User: The target is an N-acetyltransferase domain-containing protein.

Target sequence: MKTYEFKHNIPTLEEYKYLCDSVGWSNYMNFEVAETSLKNSIHCITVKDNEQIIGMGRIVGDGSIYFYIQDIVVHPEYQKHGIGKEIMHRLVAYLHENAPDKAFVGLFASQDKESFYEKFDFKDYSPNMTGMFTVISK

Starting antibody Fv, numbered sequentially along its heavy (H:) and light (L:) chains: VH: EVQLQESGPSLVKPSQTLSLTCSVTGDSGYEGLWNWIRKFPGNKLEYMGYITRGGITGYNPSLESRISITRDTSKNQYYLQLNSVTTEDTATYFCARFDFEDNNLYWGQGTTLTVSS VL: QAVVTQESALTTSPGETVTLTCRSSTGAVADEYDVNWVQEKPDHLFTGLIGGTSKRVPGVPARFSGSLIGDKAALTITGAQTEDEAIYFCALETDSLTVFGGGTKLTVL

Predicted starting complex, target first:
Amino acid sequence: MKTYEFKHNIPTLEEYKYLCDSVGWSNYMNFEVAETSLKNSIHCITVKDNEQIIGMGRIVGDGSIYFYIQDIVVHPEYQKHGIGKEIMHRLVAYLHENAPDKAFVGLFASQDKESFYEKFDFKDYSPNMTGMFTVISK
Amino acid sequence: EVQLQESGPSLVKPSQTLSLTCSVTGDSGYEGLWNWIRKFPGNKLEYMGYITRGGITGYNPSLESRISITRDTSKNQYYLQLNSVTTEDTATYFCARFDFEDNNLYWGQGTTLTVSS
Amino acid sequence: QAVVTQESALTTSPGETVTLTCRSSTGAVADEYDVNWVQEKPDHLFTGLIGGTSKRVPGVPARFSGSLIGDKAALTITGAQTEDEAIYFCALETDSLTVFGGGTKLTVL
């Protein structure tokens, strides 16, 4: 039987880079500020197979009113083993135990992942509300 | 300990609406994904659909025109409705709760429903 | 929708190792699905064995294991026992839908 180790901690910078590389995110991430970003997480789950990081997920926000689920990633070789569901389960459990009443919890779903997040009661509010974003370029 | 009990009529006539209830006891959390599954004569299983605790549903495309899954959170009950039934809908119907921690479905005992004139 | 195929019947003996397989008509199981295995005993007693393709459900005997073999999912019973005589279904799960196989009747003689 294979049992992955789920922990309440942040990944090291090298672990974070490794996961981002594995899913093709590295060209979009500013790794110069990543240590500070990870340290400011409200909650973070890492997943390891022995000593090798294979997945993560985290919550960012102000700890009171606004929470966002970010960096849900499972290394491609470990996908389809229920790890993503368990990461989400743990993040949602944290929110139900620790977030104040009426806390807003948001996320952006990748293409074709809406049903995955809907099972955790995340609702698409389009067209009444539309998610919008921009990327700062310097 | 979570327990599931299906209830409803054992006989329905063709063209009518099948209506079943899943009564849940021992569940006090925010968690739960509630599923309906049926087993036909001849041992074939068909996944019918789900409802979340918050009311979000997903249905098997083959049933989407006829199925409705709803809930009453104050009674901790989940309901299956299947419209315009035929003899092909004769089956044993199960509710099942998906547990995210165990990554497993926990099944009720099932209730047999016959569609016959 | 995918057609999910299992052996219709297998026979084994106490102490033997037996492997049940589960194949999807749409391609390799590992590419599209989380795999679950469930055991049915009389009367309509369904017990989950494996979730997330390889994770044993708490309380399930260690002789049961789930794996991927080539483009199929597999349930292996290492050292079959007489009480393992049952029907075994695989369930292939996507984000939106679950599709069951036809079930394998396992006889232990």

Advisor: All structures and binding effects here are computational predictions, not experimental measurements.

User: What does tryptophan in place of L:Tyr33 do?

Advisor: Predicted binding is essentially unchanged, so tyrosine stays. Either ring in this CDR-L1 position only grazes target Lys80, and small contact gains elsewhere come with the loss of L:Glu93's salt bridge to target Lys119.

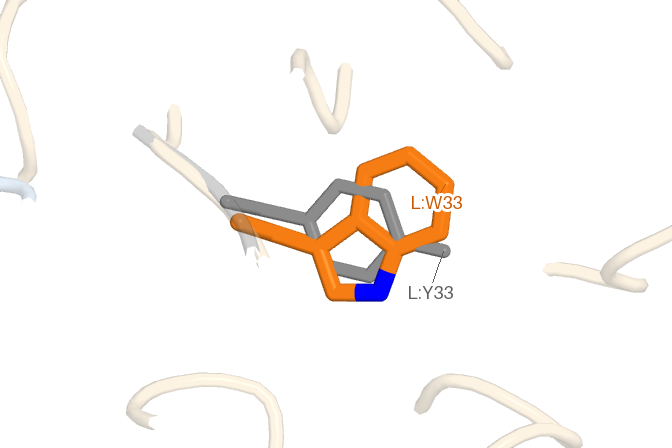
Tryptophan in place of L:Tyr33, with the old side chain gray and the new orange; target residues, otherwise blue, are too distant to appear. Only one of the repeated predictions is pictured each time, with dashes for its possible hydrogen bonds; the text counts only contacts that most of the models share.

User: And glutamate in place of L:Asp34?

Advisor: Predicted binding is improved, making this the running best. Glutamate keeps aspartate's packing on target Lys80 and salt bridge to Lys85, and adds a hydrogen bond to the Gly82 backbone. Its extra methylene probably lets it reach both the target's loop and helix. H:Phe98 and H:Phe100 also gain packing, though L:Lys55 loses its salt bridge to target Glu86.

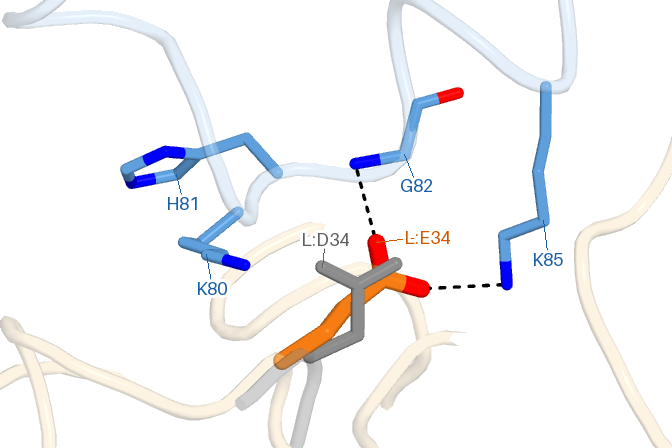
Glutamate in place of L:Asp34, beside target Lys80, His81, Gly82 and Lys85.

User: Next, phenylalanine in place of H:Tyr50, proline in place of H:Thr52 and valine in place of L:Asp31?

Advisor: Predicted binding is greatly reduced, and the mutations are dropped. In CDR-H2, phenylalanine still rests on target Lys119, but proline gives up threonine's packing there and its hydrogen bond to Asp121. The missing hydroxyl is a plausible cause, though it isn't isolated. L:Val31 stays peripheral.

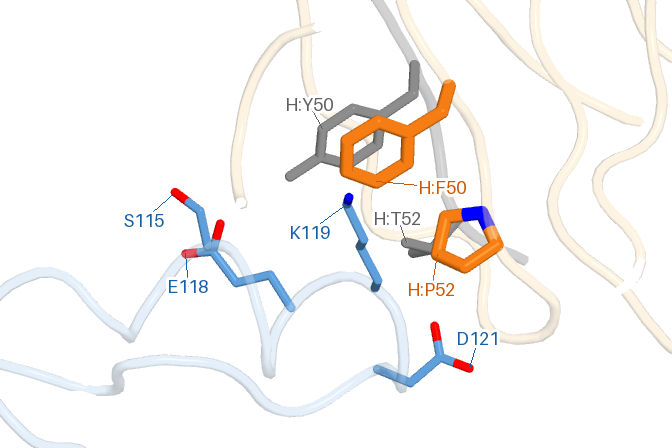
Proline in place of H:Thr52 and phenylalanine in place of H:Tyr50, near target Lys119 and Asp121.

User: What about methionine in place of H:Glu31, tyrosine in place of L:Ala30 and alanine in place of L:Glu34?

Advisor: Against the running best, predicted binding is sharply reduced. Methionine trades a hydrogen bond to target His89 for packing on His89, Val92 and Ala93, while L:Tyr30 hardly reaches the target. Alanine loses glutamate's bonds to target Gly82 and Lys85, which may outweigh the new packing.

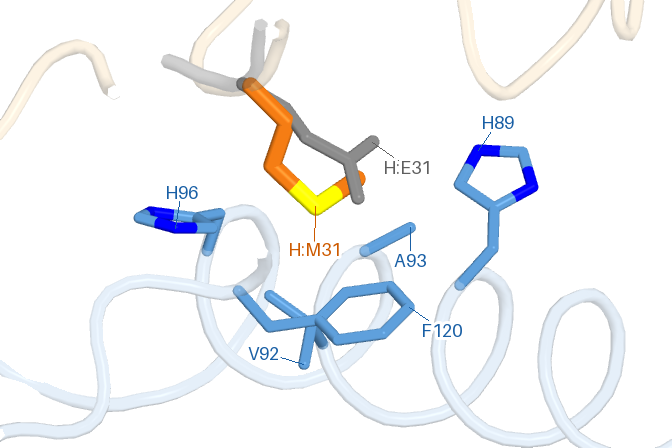
Methionine in place of H:Glu31, facing target His89, Val92 and Ala93.

User: Suppose we put isoleucine in place of H:Glu31, arginine in place of H:Gly58 and asparagine in place of L:Lys55?

Advisor: This step becomes the running best, with improved predicted binding. Isoleucine, in CDR-H1, replaces the hydrogen bond with packing along the target helix at His89, Val92, Ala93 and His96, a surface suited to a nonpolar side chain. The other positions previously had no steady contact. Now arginine packs on target Ser115 and pairs with Glu118, and asparagine hydrogen-bonds to the His81 backbone. Any of these could contribute.

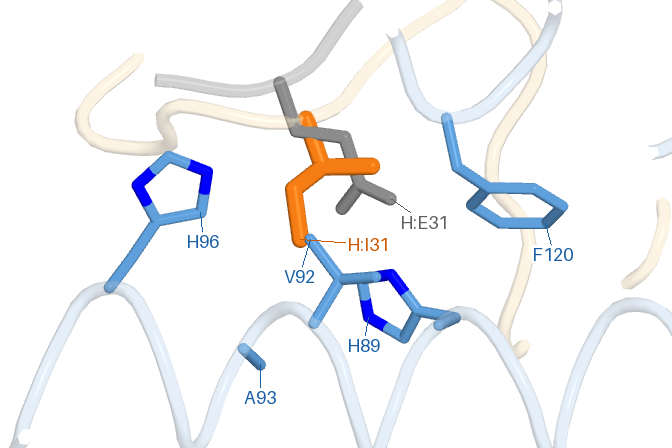
Isoleucine in place of H:Glu31, against target His89, Val92, Ala93 and His96.

User: How do phenylalanine in place of L:Tyr33, leucine in place of L:Glu34 and glutamate in place of L:Asp95 fare?

Advisor: They leave predicted binding reduced and aren't kept. L:Phe33 remains marginal. In CDR-L3, glutamate retains aspartate's salt bridge to target Lys113 and adds one to Lys80. Leucine, however, packs on target His81 and Gly82 without the old polar bonds, and CDR-L2 loses its hydrogen bonds to that loop. As with alanine, removing L:Glu34's carboxylate looks costly.

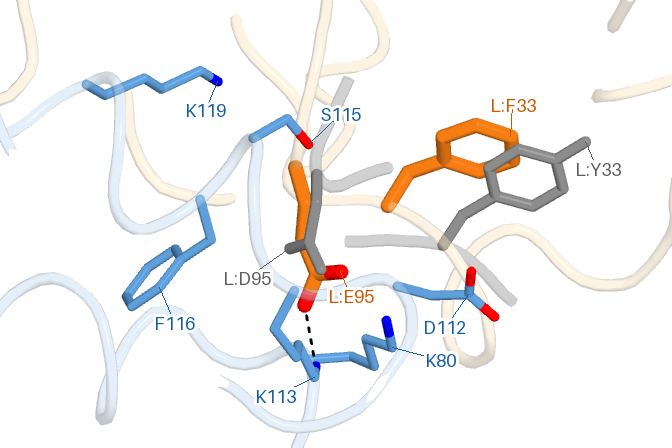
Glutamate in place of L:Asp95 and phenylalanine in place of L:Tyr33, with target Lys80, Lys113 and Phe116.

User: Lysine in place of L:Glu32?

Advisor: Predicted binding is about the same, and the running best stands. Both residues merely brush target Lys80, which probably explains why reversing the charge matters so little.

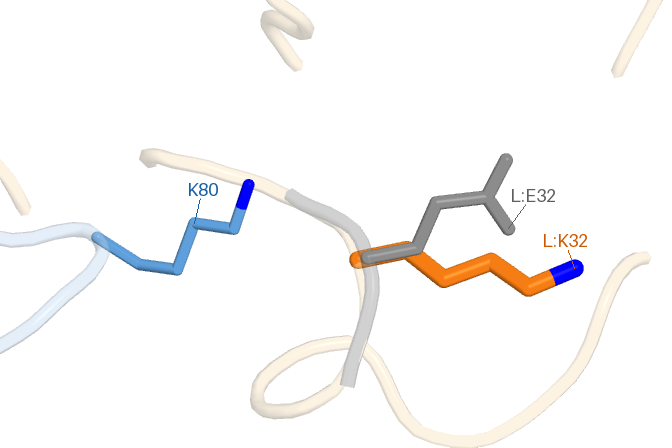
Lysine in place of L:Glu32, near target Lys80.

User: What happens with aspartate in place of H:Thr52, tyrosine in place of H:Phe100 and isoleucine in place of L:Asp95?

Advisor: Predicted binding is greatly reduced, so none is retained. No reliable pose emerges, leaving only the old contacts as clues. Aspartate might repel target Asp121, isoleucine cannot pair with Lys113, and tyrosine adds a hydroxyl where the CDR-H3 ring packed on Lys85, His89 and Phe120.

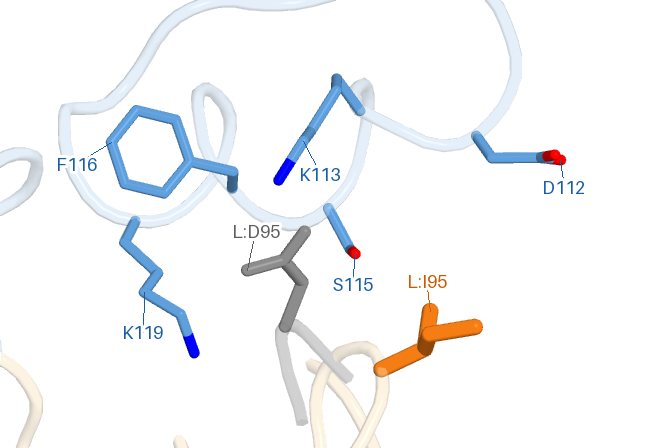
Isoleucine in place of L:Asp95, overlaid on the earlier pose near target Lys113, Phe116 and Lys119.

User: And serine in place of H:Phe100, isoleucine in place of L:Ala30 and asparagine in place of L:Ser96?

Advisor: The running best stays, as predicted binding is severely reduced. The pose is again uncertain. Serine is probably too small and polar to reproduce phenylalanine's packing, but the light-chain mutations may share the blame, although the original residues there scarcely touched the target.

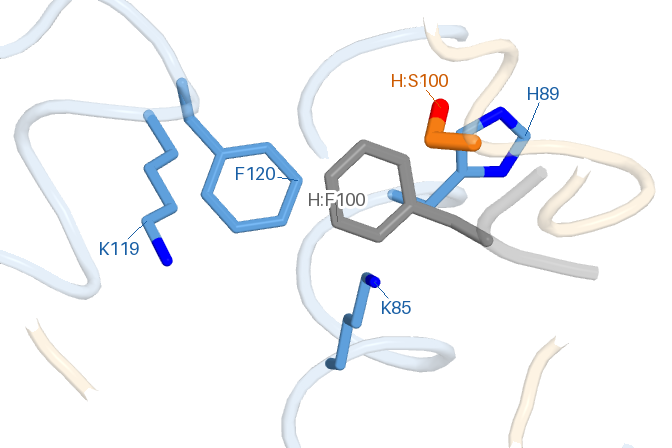
Serine in place of H:Phe100, with target Lys85, His89 and Phe120.

User: Does tyrosine in place of H:Arg53 matter?

Advisor: Predicted binding is practically unchanged, and arginine stays. Both only skim target Asp121, so there is no steady salt bridge to lose.

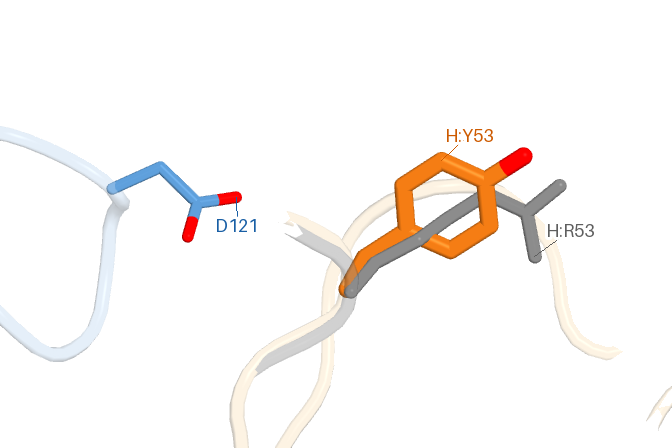
Tyrosine in place of H:Arg53, near target Asp121.

User: How about leucine in place of H:Ile31, leucine in place of H:Gly54 and arginine in place of H:Glu101?

Advisor: Together they give reduced predicted binding and are set aside. H:Leu31 shifts toward target Phe120, keeping Val92 but leaving His89, Ala93 and His96, so its branching may fit the helix less well. H:Leu54 preserves the backbone hydrogen bond to target Asp121 and adds packing, while arginine rests on His89 as glutamate did.

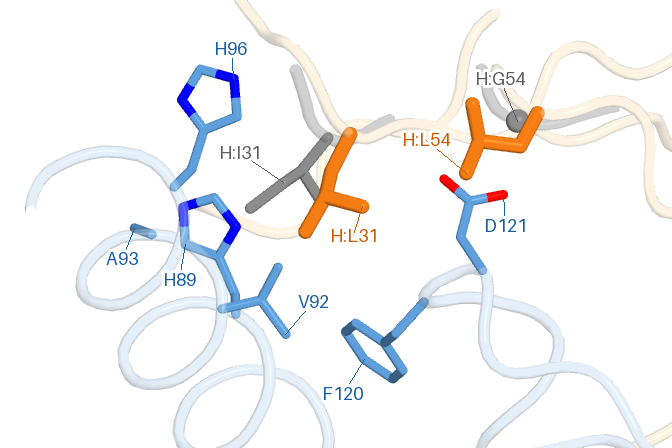
Leucine in place of both H:Ile31 and H:Gly54, with target Val92, Phe120 and Asp121.

User: What follows from aspartate in place of H:Gly54, aspartate in place of H:Phe98 and arginine in place of L:Asp95?

Advisor: Predicted binding is reduced, leaving the running best intact. H:Asp54 keeps its backbone bond but brings negative charge beside target Asp121. Arginine replaces a salt bridge with positive charge near target Lys80 and Lys113, and H:Asp98 loses the ring's packing on Lys85. Repulsion and lost packing could both contribute.

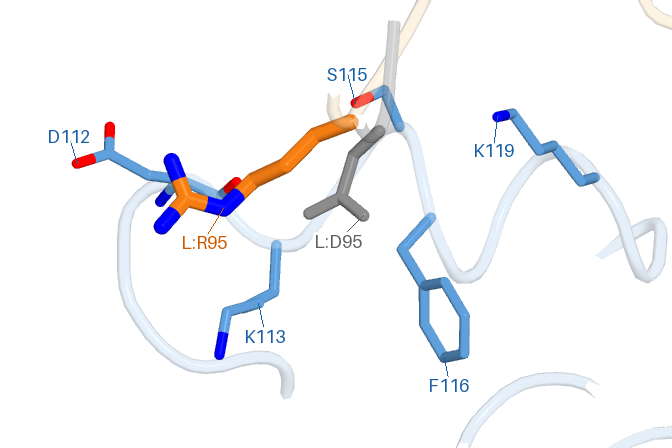
Arginine in place of L:Asp95, near target Lys113, Ser115 and Lys119.

User: And glycine in place of H:Ile31, histidine in place of H:Glu101 and serine in place of L:Gly52?

Advisor: Predicted binding is much reduced, so these are discarded. Histidine moves from target His89 to hydrogen-bond with Glu86, and serine gains packing on His81. Glycine, lacking a side chain, forfeits nearly all of isoleucine's contact with the helix, which is the likeliest cost.

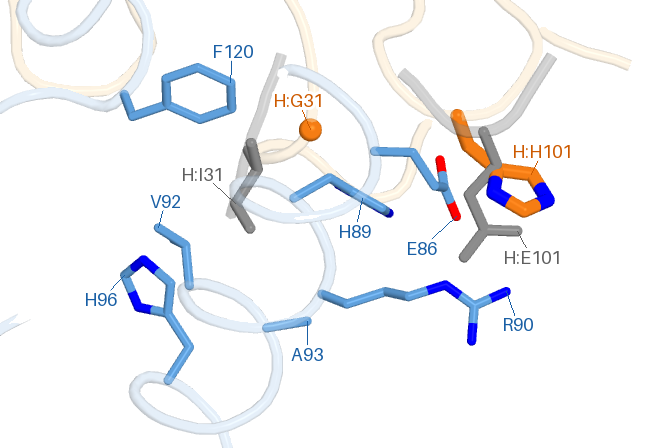
Glycine in place of H:Ile31 and histidine in place of H:Glu101, along target Glu86, His89, Val92 and His96.

User: What about threonine in place of H:Ser28, proline in place of H:Tyr30 and threonine in place of L:Asp31?

Advisor: Predicted binding is improved, and this becomes the running best. The contacts don't explain it: proline packs on target His96 as tyrosine did, and both threonines have little or no contact. Proline might stiffen CDR-H1, but that is conjecture.

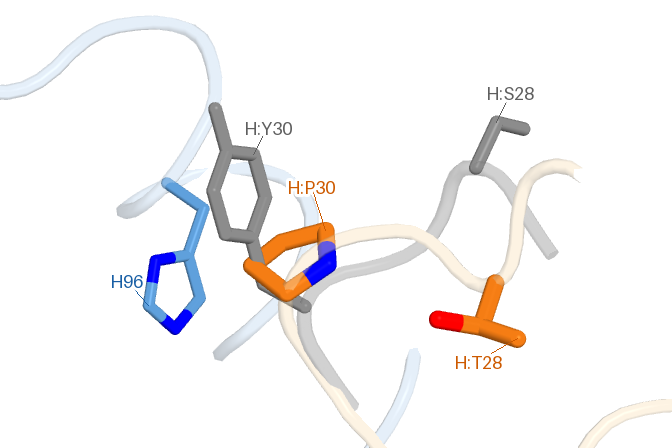
Proline in place of H:Tyr30 and threonine in place of H:Ser28, near target His96.

User: Isoleucine in place of L:Ala30, on its own?

Advisor: Predicted binding is reduced, so alanine remains. Its faint contact with target Lys80 disappears, while H:Ile31 loses packing on target His89 and H:Phe100 on Lys85. The added bulk may act indirectly by shifting the pose.

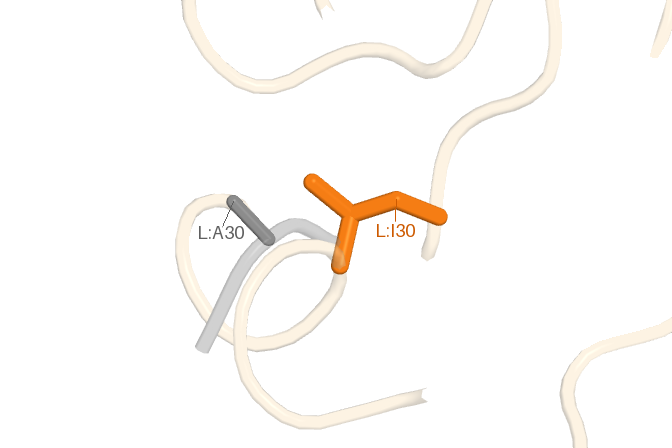
Isoleucine in place of L:Ala30, with no target residue close enough to draw.

User: And leucine in place of H:Ile31, leucine in place of H:Phe100 and phenylalanine in place of L:Ser96?

Advisor: This step shows reduced predicted binding and isn't carried forward. H:Leu100 keeps the ring's partners and adds target Lys119, while L:Phe96 barely meets Ser115. H:Leu31 again leaves target Ala93 and His96, and H:Glu101 moves close to the like-charged Glu86. Either change could hurt.

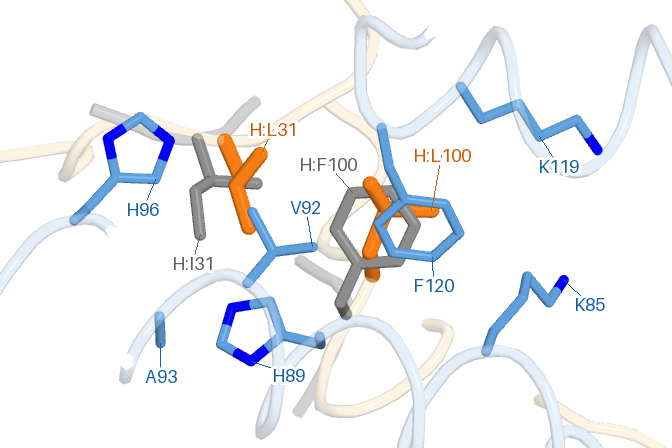
Leucine in place of both H:Phe100 and H:Ile31, with target Lys85, His89, Val92 and Phe120.

User: Which design is best overall, and what does this target want?

Advisor: The best combines H:Thr28, H:Pro30, H:Ile31, H:Arg58, L:Thr31, L:Glu34 and L:Asn55. Its modelled interface is confident, and predicted binding is greatly improved over the start.

Its sequence: VH: EVQLQESGPSLVKPSQTLSLTCSVTGDTGPIGLWNWIRKFPGNKLEYMGYITRGGITRYNPSLESRISITRDTSKNQYYLQLNSVTTEDTATYFCARFDFEDNNLYWGQGTTLTVSS VL: QAVVTQESALTTSPGETVTLTCRSSTGAVATEYEVNWVQEKPDHLFTGLIGGTSNRVPGVPARFSGSLIGDKAALTITGAQTEDEAIYFCALETDSLTVFGGGTKLTVL

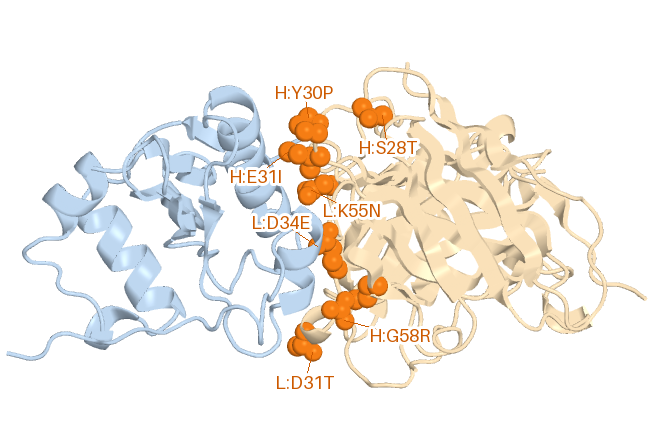
The final complex, target pale blue and binder pale orange, with mutated side chains as orange spheres.

The predictions favor acidic side chains facing the target's lysines: L:Glu34 and L:Glu93 at Lys85, L:Glu93 also at Lys119, and L:Asp95 at Lys113. They favor nonpolar packing on the helix from His89 to His96, through H:Ile31 and H:Pro30, with H:Phe100 against target Lys85, His89 and Phe120. Polar partners complete the site: H:Arg58 for target Glu118, H:Thr52 for Asp121 and L:Asn55 for the His81 backbone. Only L:Glu34's benefit was isolated, so the other preferences are inferred.

They argue against removing that carboxylate, shrinking H:Ile31 or H:Phe100, swapping H:Ile31 for leucine, enlarging L:Ala30, or placing like charges beside target Asp121 and Lys113.